# A minibinder against a Pseudomonas YbaY family lipoprotein

The target is a YbaY family lipoprotein from Pseudomonas, possibly a single domain of it. Its site is a largely hydrophobic surface of strands and loops, met by a helical minibinder of 93 residues. All structures and outcomes here are computed predictions, untested by experiment.

Target sequence: MHNDWYKYLDVEVLYMQRIGLPQGVTVSLDLNDVSQQDVAAKPLASQSVRTNGNVPIHFQLRYDPRVVDADLSYSLTARIELDGLLLFTNTTSYLVTLNGSQAKIMMVLQGSPLGFAAQL

Starting binder: PPPVSDEEVEETLERIERVQGSPSRIAALIFLLAASDLSEEQERRIRRKLEGMKRDTLKRIAVRFLRIPGESVDDKSTAELVMLAMGLFALAQ

Predicted starting complex, target first:
């Protein structure tokens, strides 16, 4: 059953490197209220997929329009992880209005190989 | 982004040797190296160093994270397995 009051935000996430992802990565997308200062706050909407495919990765992020203001901006955070290790994220806040817009998020490879290796 | 330094390459290769028993972490580190802006000399050095890894580890990476059939990996040399690990991440566009 479809609830007609839910809305969807079309989001495409990708990165610039001409390299394919390892199998088993998780790609996740969070929609957040930019006015929040509480780090424990839950995203307004969230979606995650385990992928065996390549970028671009497409999301239809479902959100409840009754708890958002269509004239305000919200932020999107995208992440690509392998076994909990962060490979890509958008390093700057991606702002979006929830008025039927589409989003295209360019993610950035996280850290140098040395910086990533140090996390292990 | 700036090219990766030789020192970063060497330290990352040392970390790969120390990440025992974790094919996913090794695969992630190989991916980060292959995704970096490498010189031809750096690429050759990475390949030669990775060819010193245990063959079984390279086979596990090829099967699990590159989806190479197990039957196909058994006939491949260590050098071929390293090329696959670096080439599949670089070639998959």
């Amino acid at each position: 059953m479809h609830n007609d009051w839910y809305k969807y935000l079309d989001v495409e996430v990708l990165y610039m490197q001409r390299i394919g992802l390892p199998q088993g990565v998780t790609v996740s997308l969070d929609l957040n209220d930019v006015s929040q200062q509480d780090v424990a706050a839950k995203p307004l909407a969230s979606q995650s997929v385990r992928t065996n495919g390549n970028v671009p990765i497409h999301f239809q992020l479902r959100y409840d329009p009754r708890v958002v203001d269509a004239d305000l901006s919200y932020s999107l955070t995208a992440r690509i992880e392998l076994d909990g290790l962060l490979l890509f994220t958008n390093t700057t806040s991606y702002l979006v209005t929830l008025n039927g817009s589409q989003a295209k998020i360019m993610m950035v490879l996280q850290g140098s190989p040395l910086g990533f290796a140090a996390q292990l | 982004p700036p090219p990766v330094s030789d020192e970063e390459v060497e330290e990352t290769l040392e970390r790969i040797e120390r990440v025992q028993g974790s094919p996913s972490r090794i695969a992630a580190l190989i991916f980060l190296l292959a995704a970096s802006d490498l010189s031809e000399e750096q690429e050759r050095r990475i390949r030669r160093k990775l060819e010193g890894m245990k063959r079984d580890t390279l086979k596990r990476i090829a099967v699990r994270f590159l989806r190479i059939p197990g039957e196909s990996v058994d006939d491949k040399s260590t050098a071929e397995l390293v090329m696959l690990a670096m080439g599949l991440f670089a070639l998959a566009q």

Mutations are always in the binder. Each design is compared with its parent, the best design up to that point.

## Helix 2 and the hydrophobic surface

As long as L to R at position 29, L to H at 33 and F to Y at 89 are included, the binder is predicted to fall far short of the parent. In the parent, L29 and L33 of helix 2 cover target F116, A117, L120 and P113, while loop residue F89 lies against target I19 and P22. The mutant has no reliable pose, plausibly because polar groups suit these nonpolar partners poorly.

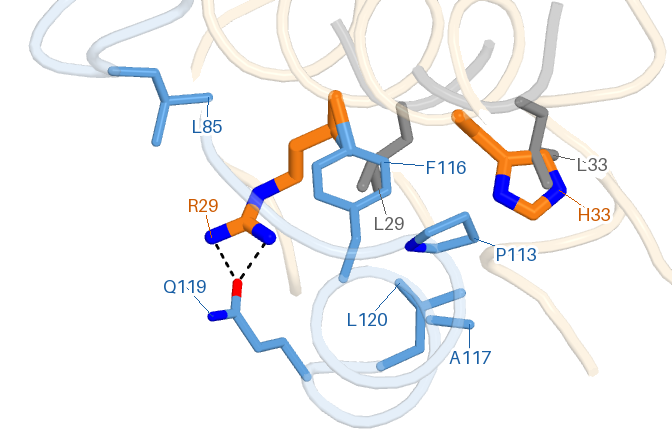
L to R at 29 and L to H at 33 near target P113, F116 and L120, with old side chains gray, new ones orange and target residues blue. Each close-up shows one of several predicted models, with close polar atoms joined by dashes; the text follows the consensus of the predictions, so the two can differ.

For R to K at position 25, F to R at 31 and L to S at 66, the model expects binding to fall. The parent's F31 nestles among target I19, L21, P22, L87 and F88, an unlikely home for a charge. No dependable pose emerges, however, and the mutations cannot be judged separately.

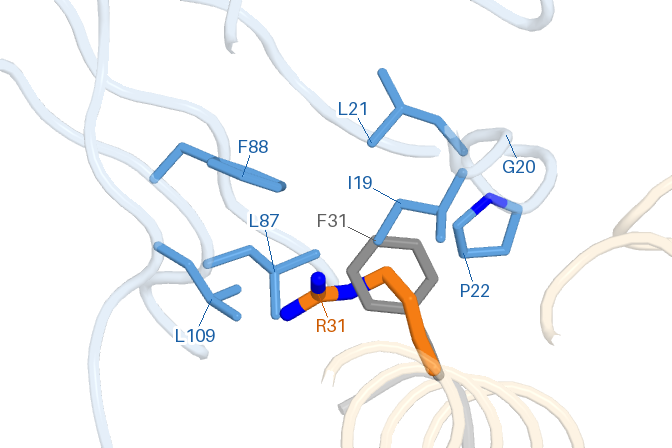
F to R at 31, with target I19, L21, P22, L87 and F88.

Carrying A to R at position 28, F to K at 31 and F to Y at 89, the binder is expected to attach much less firmly. The model cannot place it with confidence. A long cation replaces the small A28 beside target F116, and another replaces the F31 ring, so both probably bring charge into a nonpolar interface.

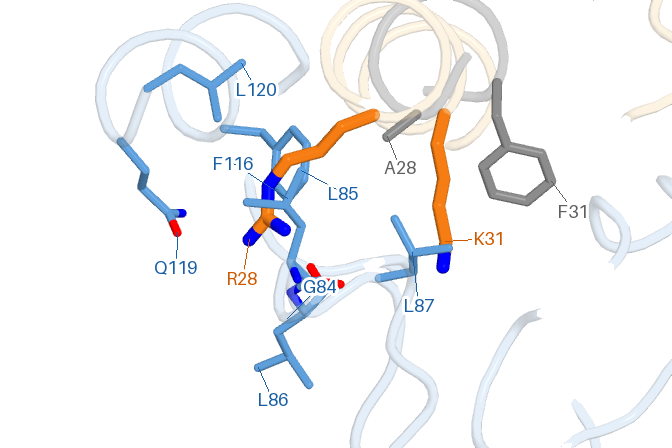
F to K at 31 and A to R at 28, laid onto the parent's pose, with target L85, L87 and F116.

## The start of helix 2 and helix 4

The next design takes E to D at position 11, S to G at 24 and R to K at 25. It is predicted to be a far stronger binder and becomes the parent. Where R25 rested on target L85 and L120, K25 keeps L85 and forms a salt bridge and backbone-involving hydrogen bonds with target D83. G24 gives up the serine's hydrogen bond to that aspartate, D11 loses steady contact with target L114, and A28 gains target L82 and L85. Pairing opposite charges beside a hydrophobic patch is a plausible source of the gain, though no mutation is isolated.

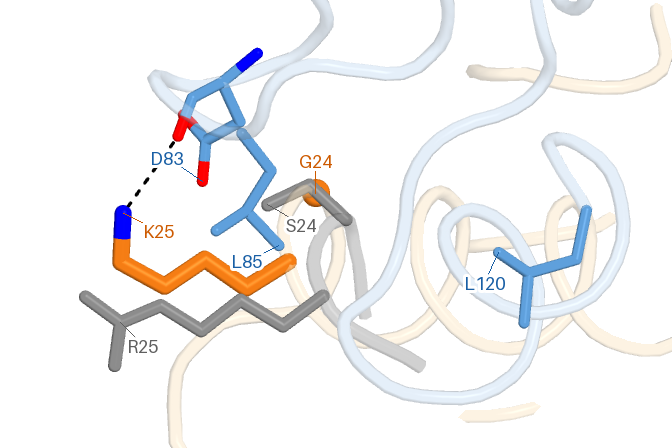
R to K at 25 and S to G at 24, with target D83, L85 and L120.

Combining A to T at position 27 with R to S at 64 weakens predicted binding. The larger T27 packs against target P22 and L82, where alanine only grazed L82. The pose shifts, and S64 takes over the backbone hydrogen bond to target Q23 from F65 in helix 4, which also loses target L82. The new contacts apparently do not repay that displacement.

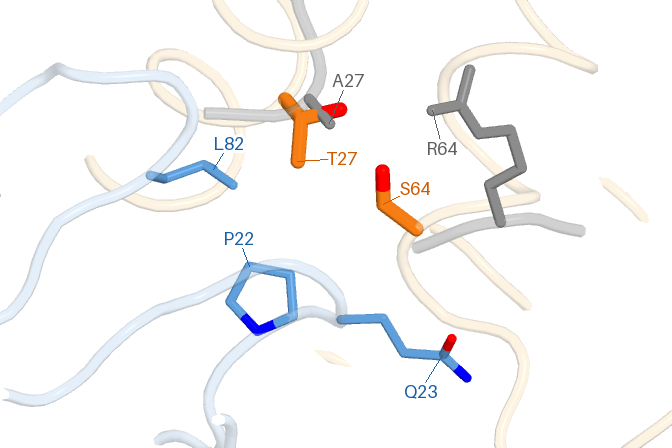
A to T at 27 and R to S at 64, with target P22, Q23 and L82.

As for K to Q at position 25, A to E at 35 and F to W at 65, the binder ends up binding far worse in the model. No pose is reliable. Glutamine cannot form the salt bridge with target D83, glutamate brings charge to where A35 met target I19 and L109, and tryptophan may crowd target L82.

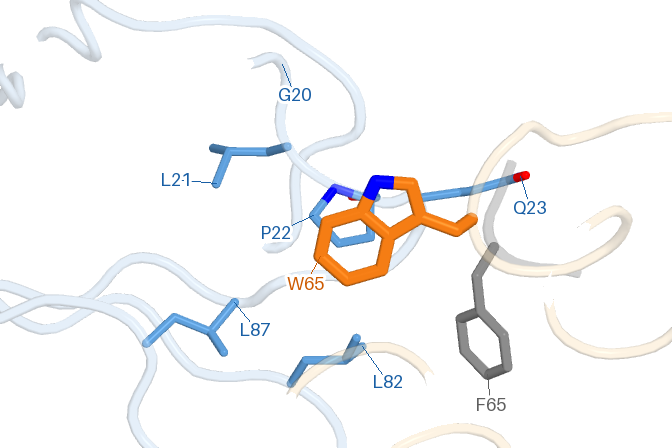
F to W at 65, laid onto the parent's pose, with target P22, Q23 and L82.

With K to I at position 25 and L to N at 33, the binder is predicted to underperform the parent badly. Again the model finds no convincing pose. Isoleucine offers target D83 no charge partner. L33 has no steady target contact in this parent, but asparagine, a poor helix former, could unsettle helix 2.

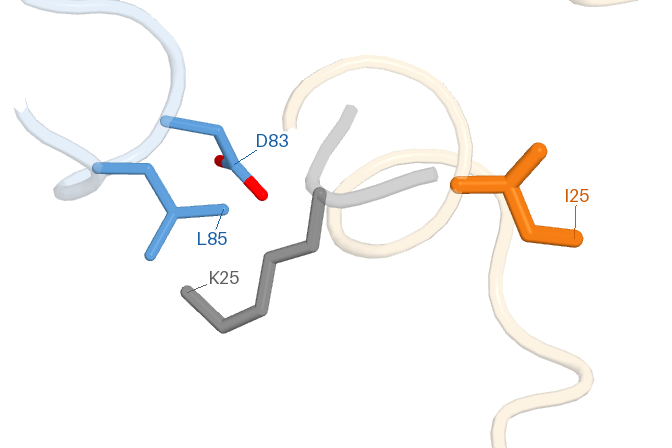
K to I at 25, laid onto the parent's pose, with target D83 and L85.

## The loops and the edges of the site

For G to S at position 24, F to I at 31 and F to R at 89, the model expects binding to drop sharply. Of the hydrophobic cluster that F31 touched, I31 reaches only target P22 and L87, suggesting that nonpolar character alone is insufficient. R89 loses the phenylalanine's contacts with target I19, G20 and P22. The pose shifts, and although S24 touches target D83, K25 loses its hydrogen bonds there.

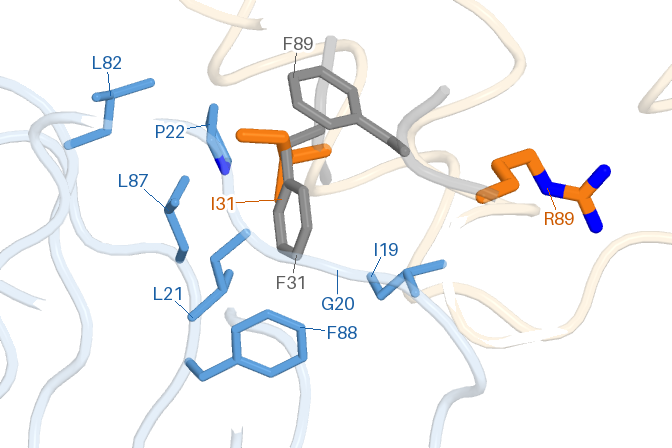
F to I at 31 and F to R at 89, with target I19, L21, P22, L87 and F88.

Carrying K to S at position 25 and F to I at 89, the binder should attach less firmly, according to the model. S25 still hydrogen bonds to target D83 but lacks the salt bridge and the packing on target L85. I89 makes no lasting contact, while binder L91 picks up target G20 and P22. The result fits a preference for lysine's charge and length, without proving it.

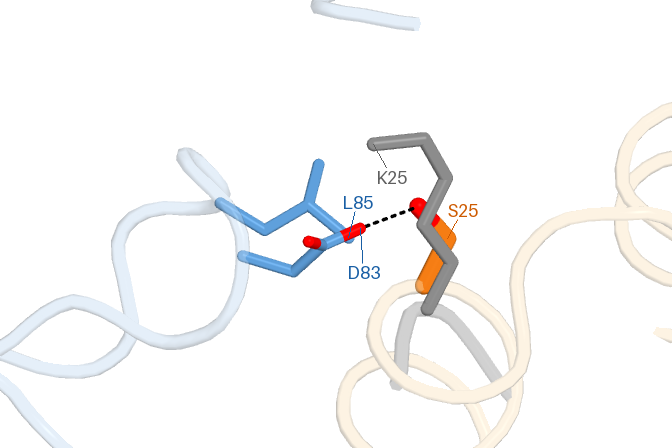
K to S at 25, with target D83 and L85.

Another design takes F to Y at position 65 and F to E at 89. It is predicted to be the stronger binder and becomes the parent. Y65 preserves the backbone hydrogen bond with target Q23 and the packing on target L82, whereas E89 drops the contacts with target I19, G20 and P22. The contacts do not explain the gain, but they indicate that F89 is dispensable here.

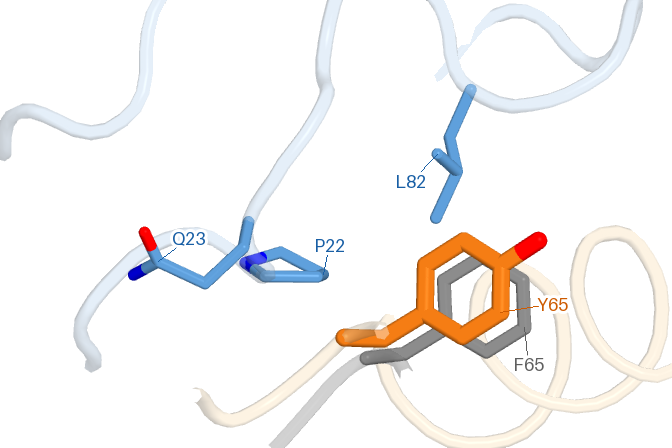
F to Y at 65, with target P22, Q23 and L82.

Introducing P to F at position 1, P to N at 2 and E to T at 8 improves predicted binding, and all three are carried forward. The first two positions have no steady target contact before or after, and T8 in helix 1 loses the glutamate's packing on target P113. No new contact accounts for the improvement.

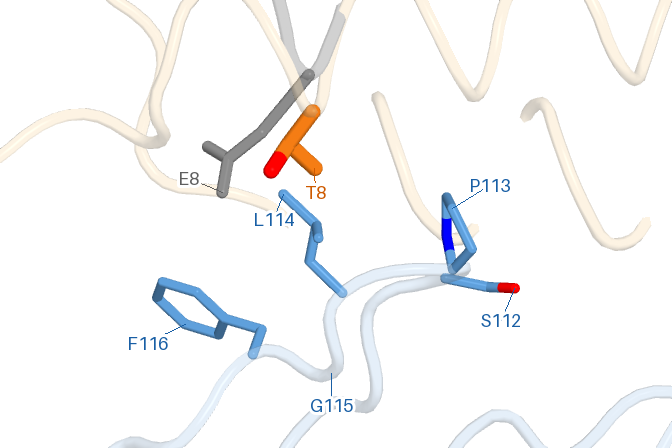
E to T at 8, with target S112, P113 and L114.

As for D to N at position 11, A to L at 34 and Y to I at 65, computed binding ends up much worse. N11 settles against target L114, and L34, like the alanine, only brushes target I19. I65 trades target Q23 and L82 for P22, while binder R64 engages target Q23 and D83 and K25 loses part of its hold on D83. This rearrangement suggests that a ring at 65 helps seat the binder.

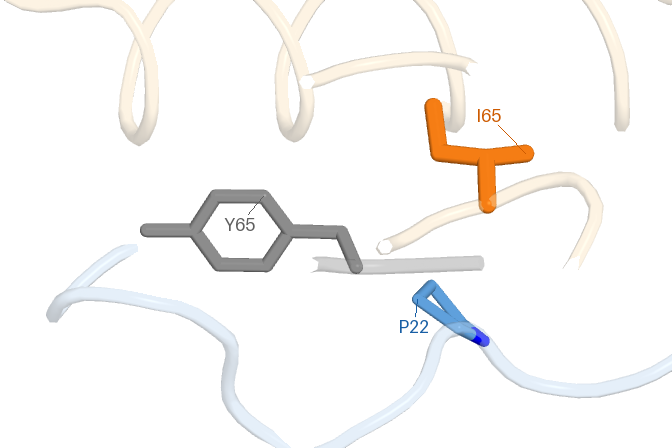
Y to I at 65, with the parent laid onto the new pose, beside target P22.

## The middle of helix 2 and target L109

With D to E at position 11 and L to Y at 32, the binder is predicted to trail the parent. Position 11 goes from a marginal contact with target L114 to no steady one. L32 packs on target L87 and L109, whereas Y32 leaves L87, extends along target L109, Q110, G111 and P113, and hydrogen bonds to the G111 backbone. These additions may not make up for the lost leucine packing.

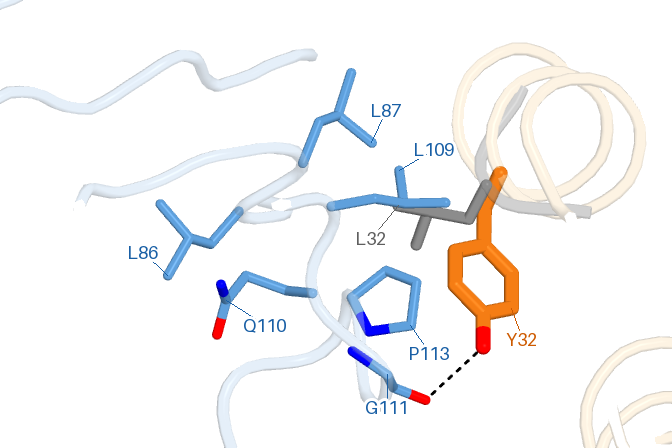
L to Y at 32, with target L87, L109, Q110, G111 and P113.

For L to F at position 29 and L to Y at 32, the model expects binding to fall steeply. The pose shifts, with position 29 exchanging target L85 for F116 and Y32 again leaving target L87 while bonding to the target G111 backbone. The paired rings may be too bulky to keep helix 2 against the strand leucines.

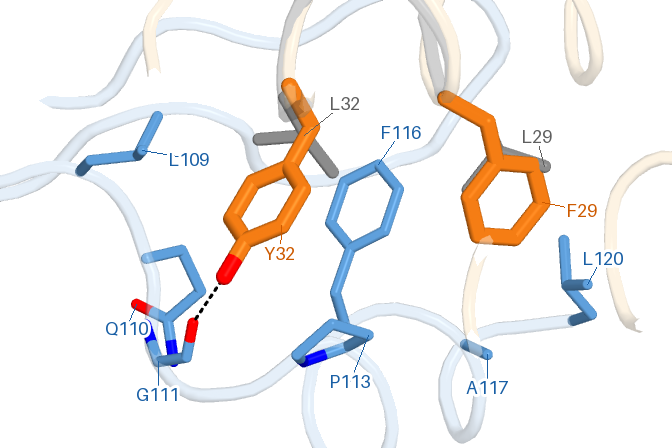
L to Y at 32 and L to F at 29, with target L109, G111, P113 and F116.

Carrying L to Y at position 32 and L to F at 66, the binder is expected to attach about as firmly as the parent, which is retained. Y32 once more trades target L87 for Q110 and G111. F66 reaches target P22, where leucine had no steady contact, and binder R67 gains a hydrogen bond to the target L21 backbone. These gains may offset a cost at 32.

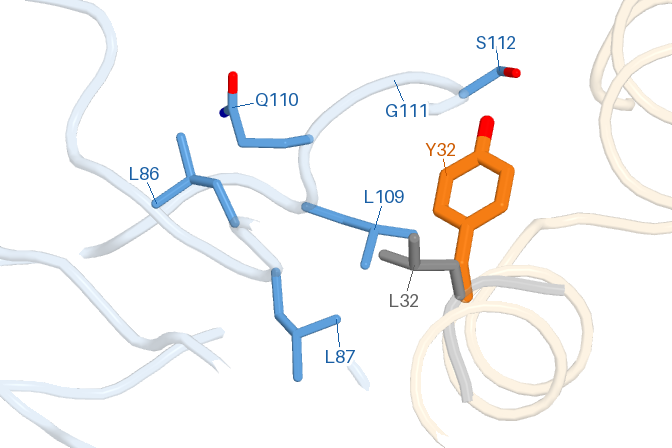
L to Y at 32, with target L87, L109, Q110 and G111.

A further design takes T to I at position 8, L to Y at 32 and I to A at 46, and is predicted to be the weaker binder. Positions 8 and 46 make no steady target contact in either form, though trimming I46 could loosen helix 3. Y32 again touches target L109, Q110 and G111 but not L87, a loss shared by every design containing it.

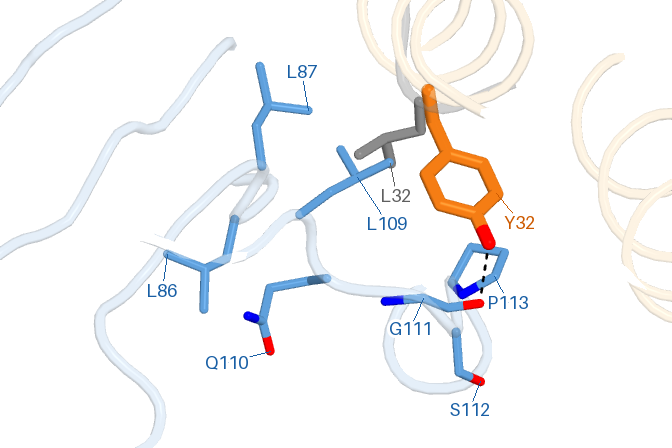
L to Y at 32, with target L87, L109, G111 and P113.

## The complete interface

The best design carries F1, N2, T8, D11, G24, K25, Y65 and E89. It is predicted to bind far better than the starting binder, and its modelled interface is confident.

Final binder: FNPVSDETVEDTLERIERVQGSPGKIAALIFLLAASDLSEEQERRIRRKLEGMKRDTLKRIAVRYLRIPGESVDDKSTAELVMLAMGLEALAQ

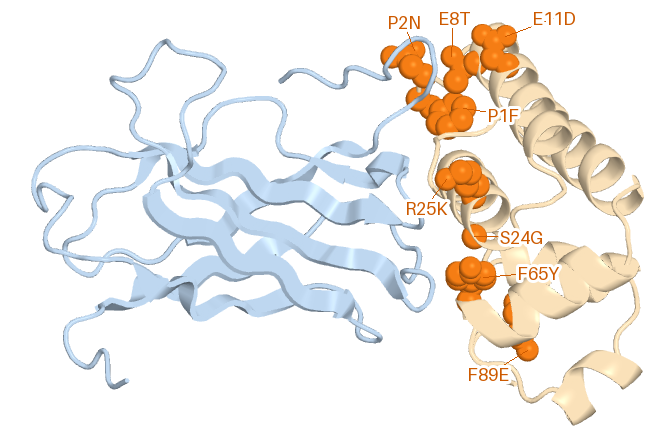
The final complex, with the target pale blue, the binder pale orange and side chains that differ from the start as orange spheres.

Although no mutation is tested alone, the predictions favor a hydrophobic face on helix 2 with a positive charge at one end. Lysine at 25 pairs with target D83 and packs on target L85. Phenylalanine at 31 spans target I19, L21, P22, L87 and F88. Leucines at 29 and 32 cover target L85, L87 and L109, and alanines at 28 and 35 allow a close approach. At 65, phenylalanine or tyrosine packs on target L82 while its backbone bonds to target Q23, which binder R67 also touches.

The predictions disfavor designs with charge at 28, 29, 31 or 35, a neutral residue at 25, or isoleucine at 31 or 65. Larger rings at 29, 32 or 65 bring no predicted gain, and contacts from positions 8 and 89 appear expendable.